The target is a DUF6876 domain-containing protein, possibly represented here by a single domain. Its binding site spans several beta strands, the neighbouring loops and the C-terminal tail. The binder is a nanobody, and both chains are numbered sequentially, without an antibody scheme. Every structure, and every gain, loss or tie described here, is computed rather than measured.

Target sequence: MDNMLETAQFTGSQTFTRIGFNKSIMSEGVLYVAEKMKAFWLVQDVDLYVRELAKEGKNVNFIVCHVTPDGEGATMTFEDGNDEVLKTVNVSYTDFDFSRIKGEKLTVWVQPNEFGAYTIFLPSEY

Starting nanobody: QVQLQESGGGLVQPGGSLRLSCSASGSGFKFIVMGWYRQALGKQRELVANINRIGFIYYIDSVKGRFTISRDNAKNMVYLQMNSLKPEDTAVYFCNAVAARRDDLDKPRYYWGQGTQVTVSS

Backbone model:
């Protein structure tokens, strides 16, 4: 109980944080998860795979990414707003502690930003 | 459920202006992104512009500087002001929303209006 991440408290974002060296950014809620879970790699991977989908000609105007435990690793699914899975990525190992996330599923939303890159949000922040 | 209703299409000369409006309704839904797509004859539907609840805006390059999207969150309205219209802007324009039930934010979905014809010709 004490170890649970309180993501529902993030109901909006006033500031945004750069992801790596490009112009993609993450919300306050995504930063909180990344810091608490030592999971900046996950945020960077979300950005990477959305860019790959765009390169493949897929519609990336709004993407839902679900991250769920899968053995010693995780499965990342990238879906559009029509309930179609556009990409499934298997992470063979992670120490991401899914027991700290309600429902053992992390969900983030991704949309293009004005800088030709992406913004990553928690669902609660919209 | 979710309903989108557009208005404002029509016939206009090159260089002219039109303003599209769309109202969204849906009790118990959160309207995450609202925007406009267009589909020219024989082409795939393409994004034109969108805007999220906190005012982040995206335009495709071909309309930047000519089109302005805006949103009234209290009324769930989205507007597209189209200036300096060109024949290549001729298309059916569709209002779009990405919306999810407030009790199930893991499942956002696209919702579409019926479309309104915009024709730019001399």
């Amino acid at each position: 109980m004490d170890n649970m991440l309180e993501t529902a408290q993030f109901t909006g974002s006033q500031t945004f944080t750069r992801i790596g060296f490009n112009k993609s950014i993450m919300s306050e809620g995504v930063l909180y998860v990344a810091e608490k879970m030592k999971a900046f790699w996950l945020v960077q991977d979300v950005d990477l795979y959305v860019r790959e989908l765009a390169k493949e000609g897929k519609n990336v105007n709004f993407i839902v990414c679900h991250v769920t435990p899968d053995g010693e690793g995780a499965t990342m699914t990238f879906e559009d707003g029509n309930d179609e899975v556009l990409k499934t990525v298997n992470v063979s190992y992670t120490d991401f502690d899914f027991s700290r996330i309600k429902g053992e599923k992390l969900t983030v939303w991704v949309q293009p930003n004005e800088f030709g890159a992406y913004t990553i949000f928690l669902p609660s922040e919209y | 459920q979710v309903q989108l209703q557009e208005s404002g299409g029509g016939l206009v000369q090159p260089g002219g202006s039109l303003r599209l409006s769309c109202s969204a309704s849906g009790s118990g839904f959160k309207f995450i992104v609202m925007g406009w797509y267009r589909q020219a004859l024989g082409k795939q539907r393409e994004l034109v512009a969108n805007i999220n609840r906190i005012g982040f805006i995206y335009y495709i390059d071909s309309v930047k500087g000519r089109f302005t999207i805006s949103r009234d969150n209290a009324k769930n309205m989205v507007y597209l002001q189209m200036n300096s219209l060109k024949p290549e802007d001729t298309a059916v324009y569709f209002c779009n929303a990405v919306a999810a039930r407030r009790d199930d934010l893991d499942k956002p979905r696209y919702y579409w209006g019926q479309g309104t014809q915009v024709t730019v010709s001399s």

In the starting model, the nanobody's CDR1 loop lies against the target's aromatic Phe62, Trp109 and Tyr126. CDR2 reaches Phe16, Phe121 and the stretch from Gln111 to Asn113, while CDR3 covers Phe62 and forms salt bridges with Lys105 and Asp83. Each variant is compared with the parent, the best design so far, and all replacements are in the nanobody.

The predicted effect of p.Ile54His with p.Phe56Tyr, both in CDR2, is neutral. Ile54 packs against the target's Phe121, whereas His54 lies on Tyr126 and hydrogen-bonds to the backbone of Thr11 and Glu125. Tyr56 keeps the contact with Phe16, but the nanobody's Lys30 loses its bond to the target's Pro123 backbone. Gains and losses may cancel, and the parent stays.

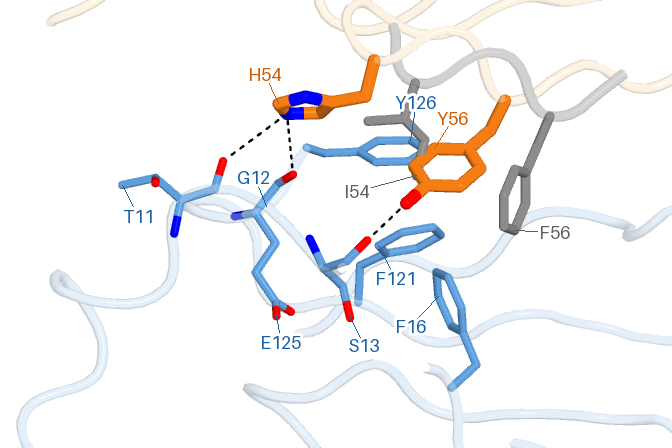
The p.Ile54His and p.Phe56Tyr replacements near Thr11, Phe16, Phe121, Glu125 and Tyr126, with old side chains gray, new ones orange and target residues blue. Here and below, any dashes link polar atoms that lie close in one sampled model; the discussion ignores those that don't recur across predictions.

Modelling suggests that p.Ile54His alone loosens binding, so it is dropped. The variant has no reliable pose to show what replaces the packing on Phe121. Comparison with the previous variant implies that Tyr56 helps the design tolerate His54.

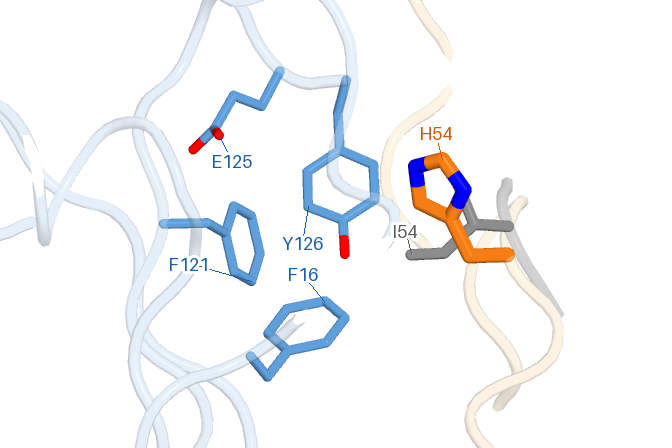
The p.Ile54His replacement beside the target's Phe16, Phe121, Glu125 and Tyr126.

With p.Ile32Met in CDR1 and p.Pro108Asn in CDR3, the nanobody is predicted to bind worse. In the parent, Ile32 touches the target's Phe62, Trp109 and Tyr126, and Pro108 rests on Phe62 and Val64. Methionine is more flexible, and asparagine swaps a rigid nonpolar ring for a polar group. Either could disturb this hydrophobic patch, but the pose is too uncertain to tell. Neither is kept.

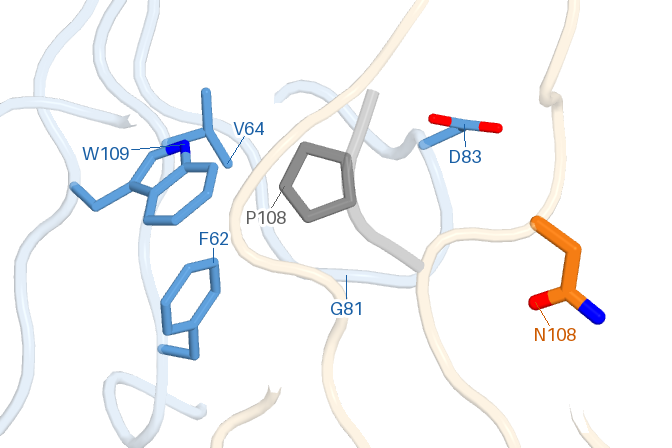
The p.Pro108Asn replacement, laid onto the parent's pose, near the target's Phe62, Val64 and Trp109.

The computed effect of p.Val33Leu in CDR1 with p.Phe56Tyr is an improvement. Leu33 packs on the target's Phe62, as valine does, and its extra carbon may fill the space better. Tyr56 makes no persistent contact here, and the nanobody's Asn52 loses its hydrogen bond to Gln111, so the contacts do not readily explain the gain. Both replacements enter the parent.

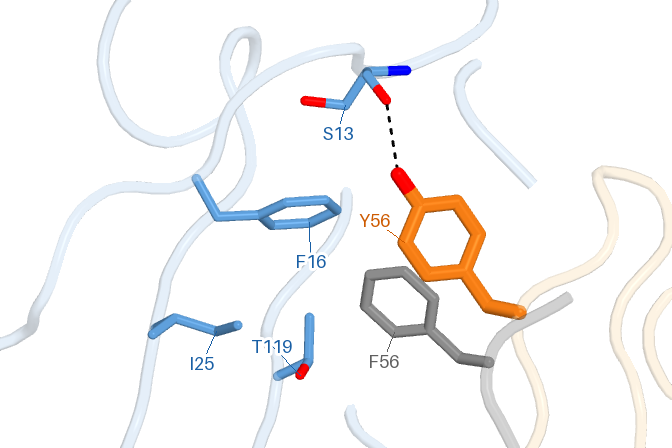
The p.Phe56Tyr replacement near the target's Ser13, Phe16, Ile25 and Thr119.

The model indicates that p.Ile54Met with p.Val98Phe greatly loosens binding. In this parent, Ile54 only grazes the target's Gly12, Ser13, Glu125 and Tyr126, while Val98 in CDR3 sits against Phe62. A phenyl ring may be too large there, though no dependable pose emerges and methionine could share the blame. The pair is discarded.

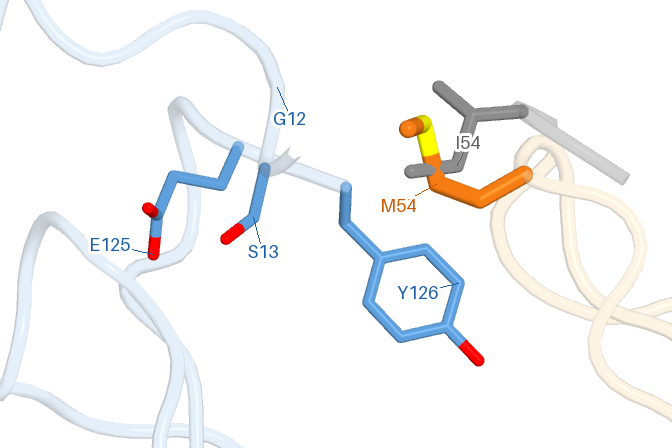
The p.Ile54Met replacement near the target's Gly12, Ser13, Glu125 and Tyr126.

The variant carrying p.Ile32Leu and, in CDR2, p.Arg53Tyr is expected to bind about as well as the parent. Leu32 retains the target's Trp109 and Tyr126 but leaves Phe62. Tyr53 still packs on Tyr126, without arginine's hydrogen bond to its backbone, and the nanobody's Arg109 stops packing on Asp83. These losses appear tolerable, but the parent is unchanged.

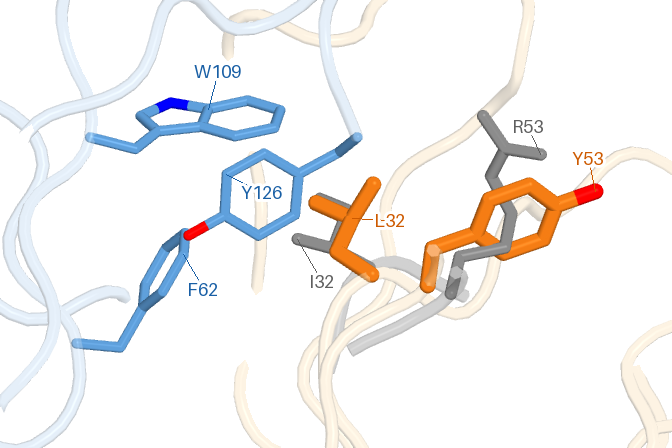
The p.Ile32Leu and p.Arg53Tyr replacements beside the target's Phe62, Trp109 and Tyr126.

The predicted effect of p.Val98Tyr with p.Arg109Lys, both in CDR3, is a large reduction. Lysine keeps the charge with which Arg109 pairs with the target's Asp83, but lacks its broad guanidinium group. The variant cannot be placed confidently. Still, both variants with an aromatic ring at 98 fare badly, which suggests crowding against Phe62 without isolating it. Neither replacement goes forward.

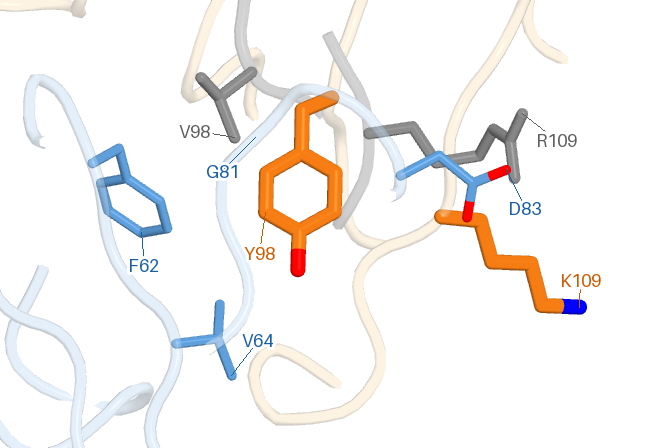
The p.Val98Tyr and p.Arg109Lys replacements near the target's Phe62, Val64, Gly81 and Asp83.

The modelled complex suggests that p.Ile32Val, p.Arg53Thr and p.Ile54His together tighten binding. Val32 gives up the target's Phe62 but holds Trp109 and Tyr126. Thr53 preserves arginine's packing and backbone hydrogen bond at Tyr126 with a much shorter side chain. Where Ile54 makes only glancing contact, His54 packs on Gly12 and Tyr126 and bonds to the Thr11 backbone. The nanobody's Pro108 also gains Trp109. Since histidine alone is unfavourable in the starting design, its value probably depends on its neighbours. All three are carried forward.

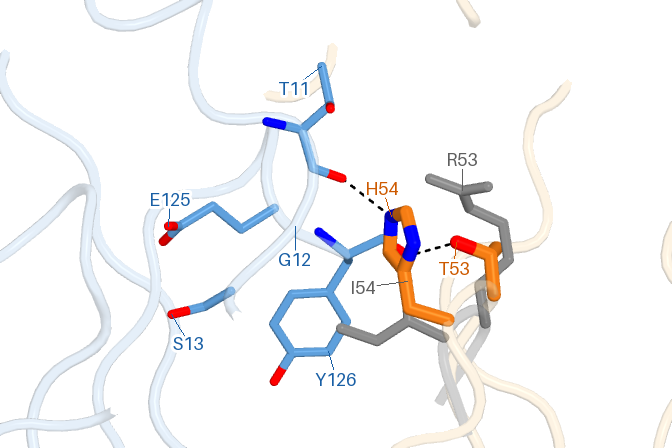
The p.Ile54His and p.Arg53Thr replacements near the target's Thr11, Gly12, Glu125 and Tyr126.

With the reversion p.Leu33Val, the nanobody is predicted to bind worse. Both side chains pack on the target's Phe62, but leucine also reaches Gln111, while valine touches Tyr126 instead. This single change shows that leucine is favoured in this parent, perhaps for its longer reach, and Leu33 stays.

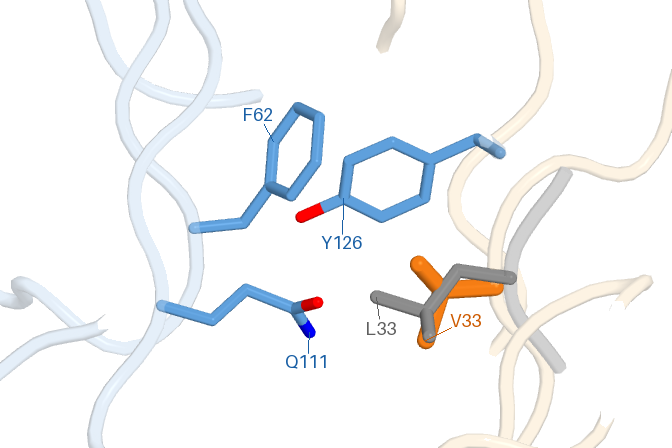
The p.Leu33Val replacement among the target's Phe62, Gln111 and Tyr126.

The computed effect of p.Leu105Met in CDR3 is an improvement. Both leucine and methionine merely brush the target's Trp109 and Pro123, so the contacts leave the gain unexplained. An unbranched side chain might settle more easily at this edge. Met105 joins the parent.

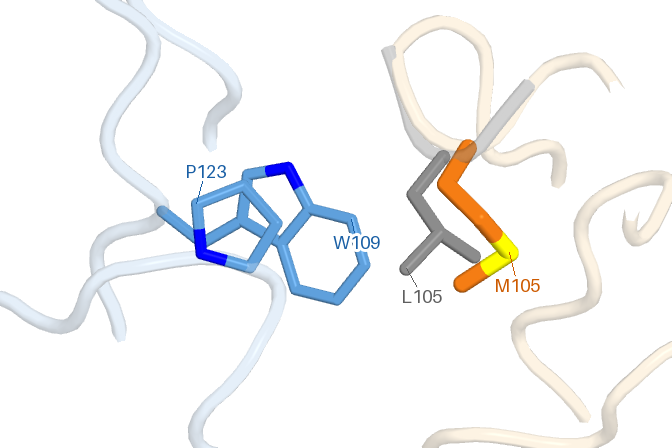
The p.Leu105Met replacement near the target's Trp109 and Pro123.

Modelling suggests that p.Tyr59His in CDR2 with p.Arg101Lys in CDR3 leaves binding about the same. Tyr59 has no lasting contact, whereas His59 hydrogen-bonds to the target's Glu114, which also gains packing from the nanobody's Tyr58 and a salt bridge from its Lys64. Neither residue at 101 engages the target steadily. Polar contacts at the rim may barely repay the cost of displacing water. The parent stands.

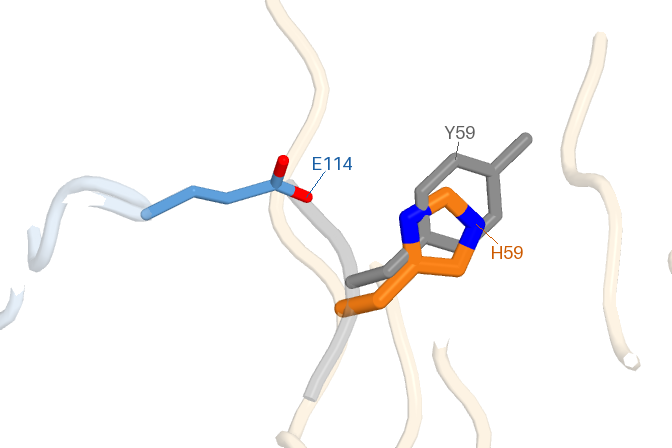
The p.Tyr59His replacement beside the target's Glu114.

The variant combining p.Arg101Lys with p.Tyr110Phe in CDR3 is also expected to bind much like the parent. Position 101 again makes no steady contact. Phe110 loses tyrosine's hydrogen bond to the target's Phe62 backbone and its contact with Asn82, but still packs on Phe62 and Gly81 and keeps the main-chain bond to Gly81. The hydroxyl therefore seems dispensable, though the variant is not adopted.

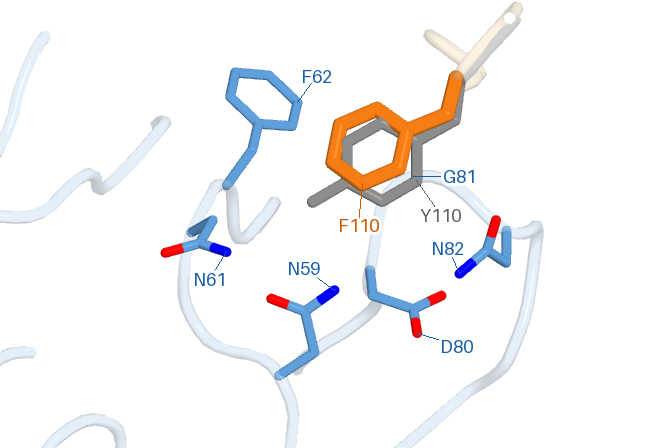
The p.Tyr110Phe replacement near the target's Phe62, Gly81 and Asn82.

The predicted effect of p.Ala100Pro in CDR3 is neutral. Alanine has no stable contact, proline just skims the target's Trp109, and the nanobody's Tyr110 loses its packing on Asn82. The loop apparently accommodates proline without benefiting, so Ala100 remains.

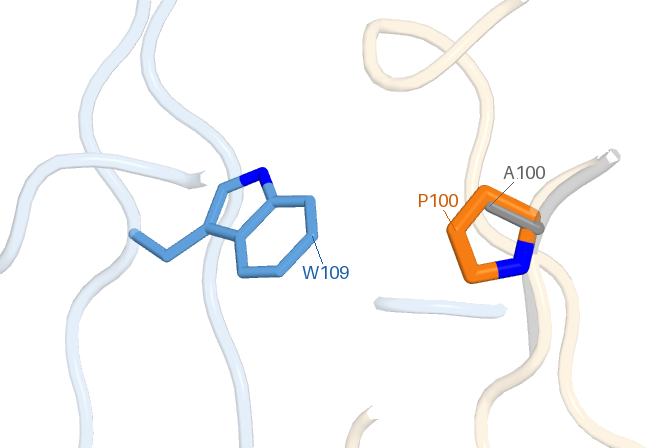
The p.Ala100Pro replacement near the target's Trp109.

The modelled complex suggests that p.Tyr56Arg with p.Asp106Glu in CDR3 loosens binding sharply. In this parent, Tyr56 packs on the target's Phe16, Thr119 and Phe121 and hydrogen-bonds to Thr119. Arg56 loses Thr119 and puts a charge beside the two phenyl rings. Glu106 keeps aspartate's hydrogen bond to Thr107 and packs there, but loses the salt bridge to the target's Lys105, perhaps because it is longer. The nanobody's Lys30 gains a bond to the Tyr126 backbone, while Arg109 loses packing on Asp83. Either replacement could drive the decline, and both are dropped.

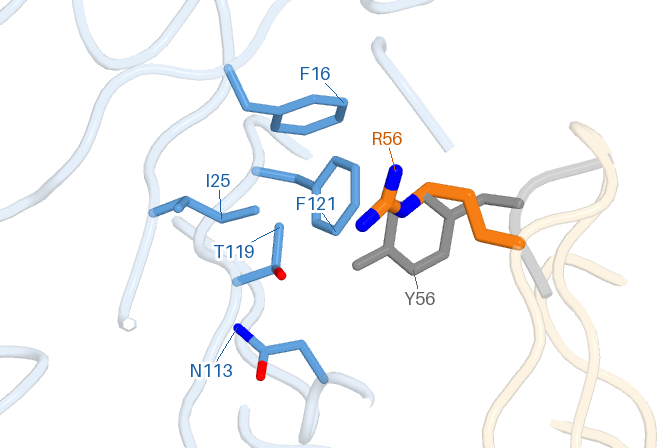
The p.Tyr56Arg replacement near the target's Phe16, Thr119 and Phe121.

With p.Val32Phe and p.His54Tyr, the nanobody is predicted to bind far worse. In the parent, Val32 fits against the target's Trp109 and Tyr126, and His54 bonds to the backbone of Thr11 and Glu125. Larger rings may crowd Tyr126, but without a trustworthy pose this remains an inference. The parent is retained.

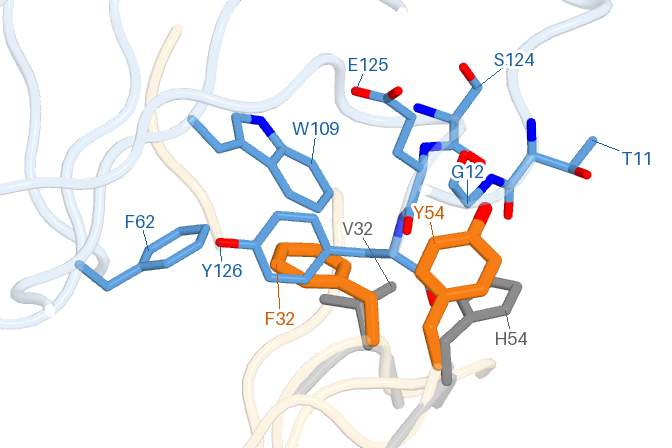
The p.His54Tyr and p.Val32Phe replacements, laid onto the parent's pose, near the target's Thr11, Trp109, Glu125 and Tyr126.

The best design overall carries p.Ile32Val, p.Val33Leu, p.Arg53Thr, p.Ile54His, p.Phe56Tyr and p.Leu105Met. It is predicted to bind far better than the starting nanobody, with moderate confidence in the modelled interface.

Final nanobody: QVQLQESGGGLVQPGGSLRLSCSASGSGFKFVLMGWYRQALGKQRELVANINTHGYIYYIDSVKGRFTISRDNAKNMVYLQMNSLKPEDTAVYFCNAVAARRDDMDKPRYYWGQGTQVTVSS

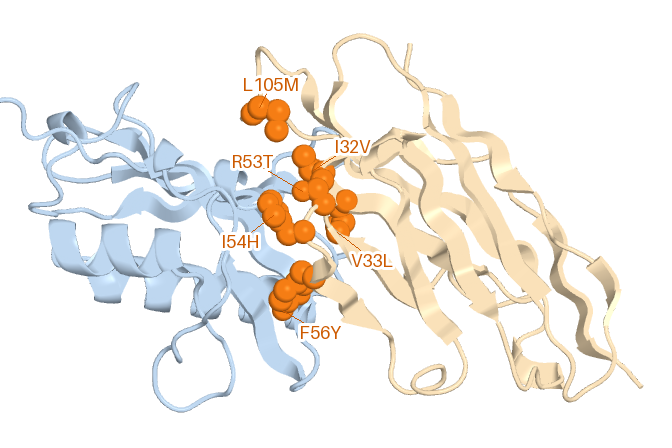
The whole final complex, with the target pale blue, the nanobody pale orange and side chains that differ from the start as orange spheres.

For this target, the predictions favour modestly sized nonpolar side chains against the aromatic patch of Phe62, Trp109 and Tyr126: the nanobody's Val32, Val98 and Pro108, with Leu33 reaching Gln111. In CDR2 they favour Thr53 and His54, as part of a combination with Val32, bonding to the target's exposed backbone, and Tyr56 against Phe16, Thr119 and Phe121. In CDR3, the best design keeps Asp106 paired with the target's Lys105, Arg109 paired with Asp83, and an aromatic ring at 110 on Phe62 and Gly81. Methionine is preferred to leucine at the nanobody's position 105, for unclear reasons.

The predictions argue against aromatic rings at 32 or 98, tyrosine or methionine at 54, arginine at 56, methionine at 32, asparagine at 108, and even conservative swaps of the salt-bridging residues, although each of these is tested only alongside another replacement. Added contacts with the target's Glu114 and the replacements tried at 100 and 101 offer no predicted gain.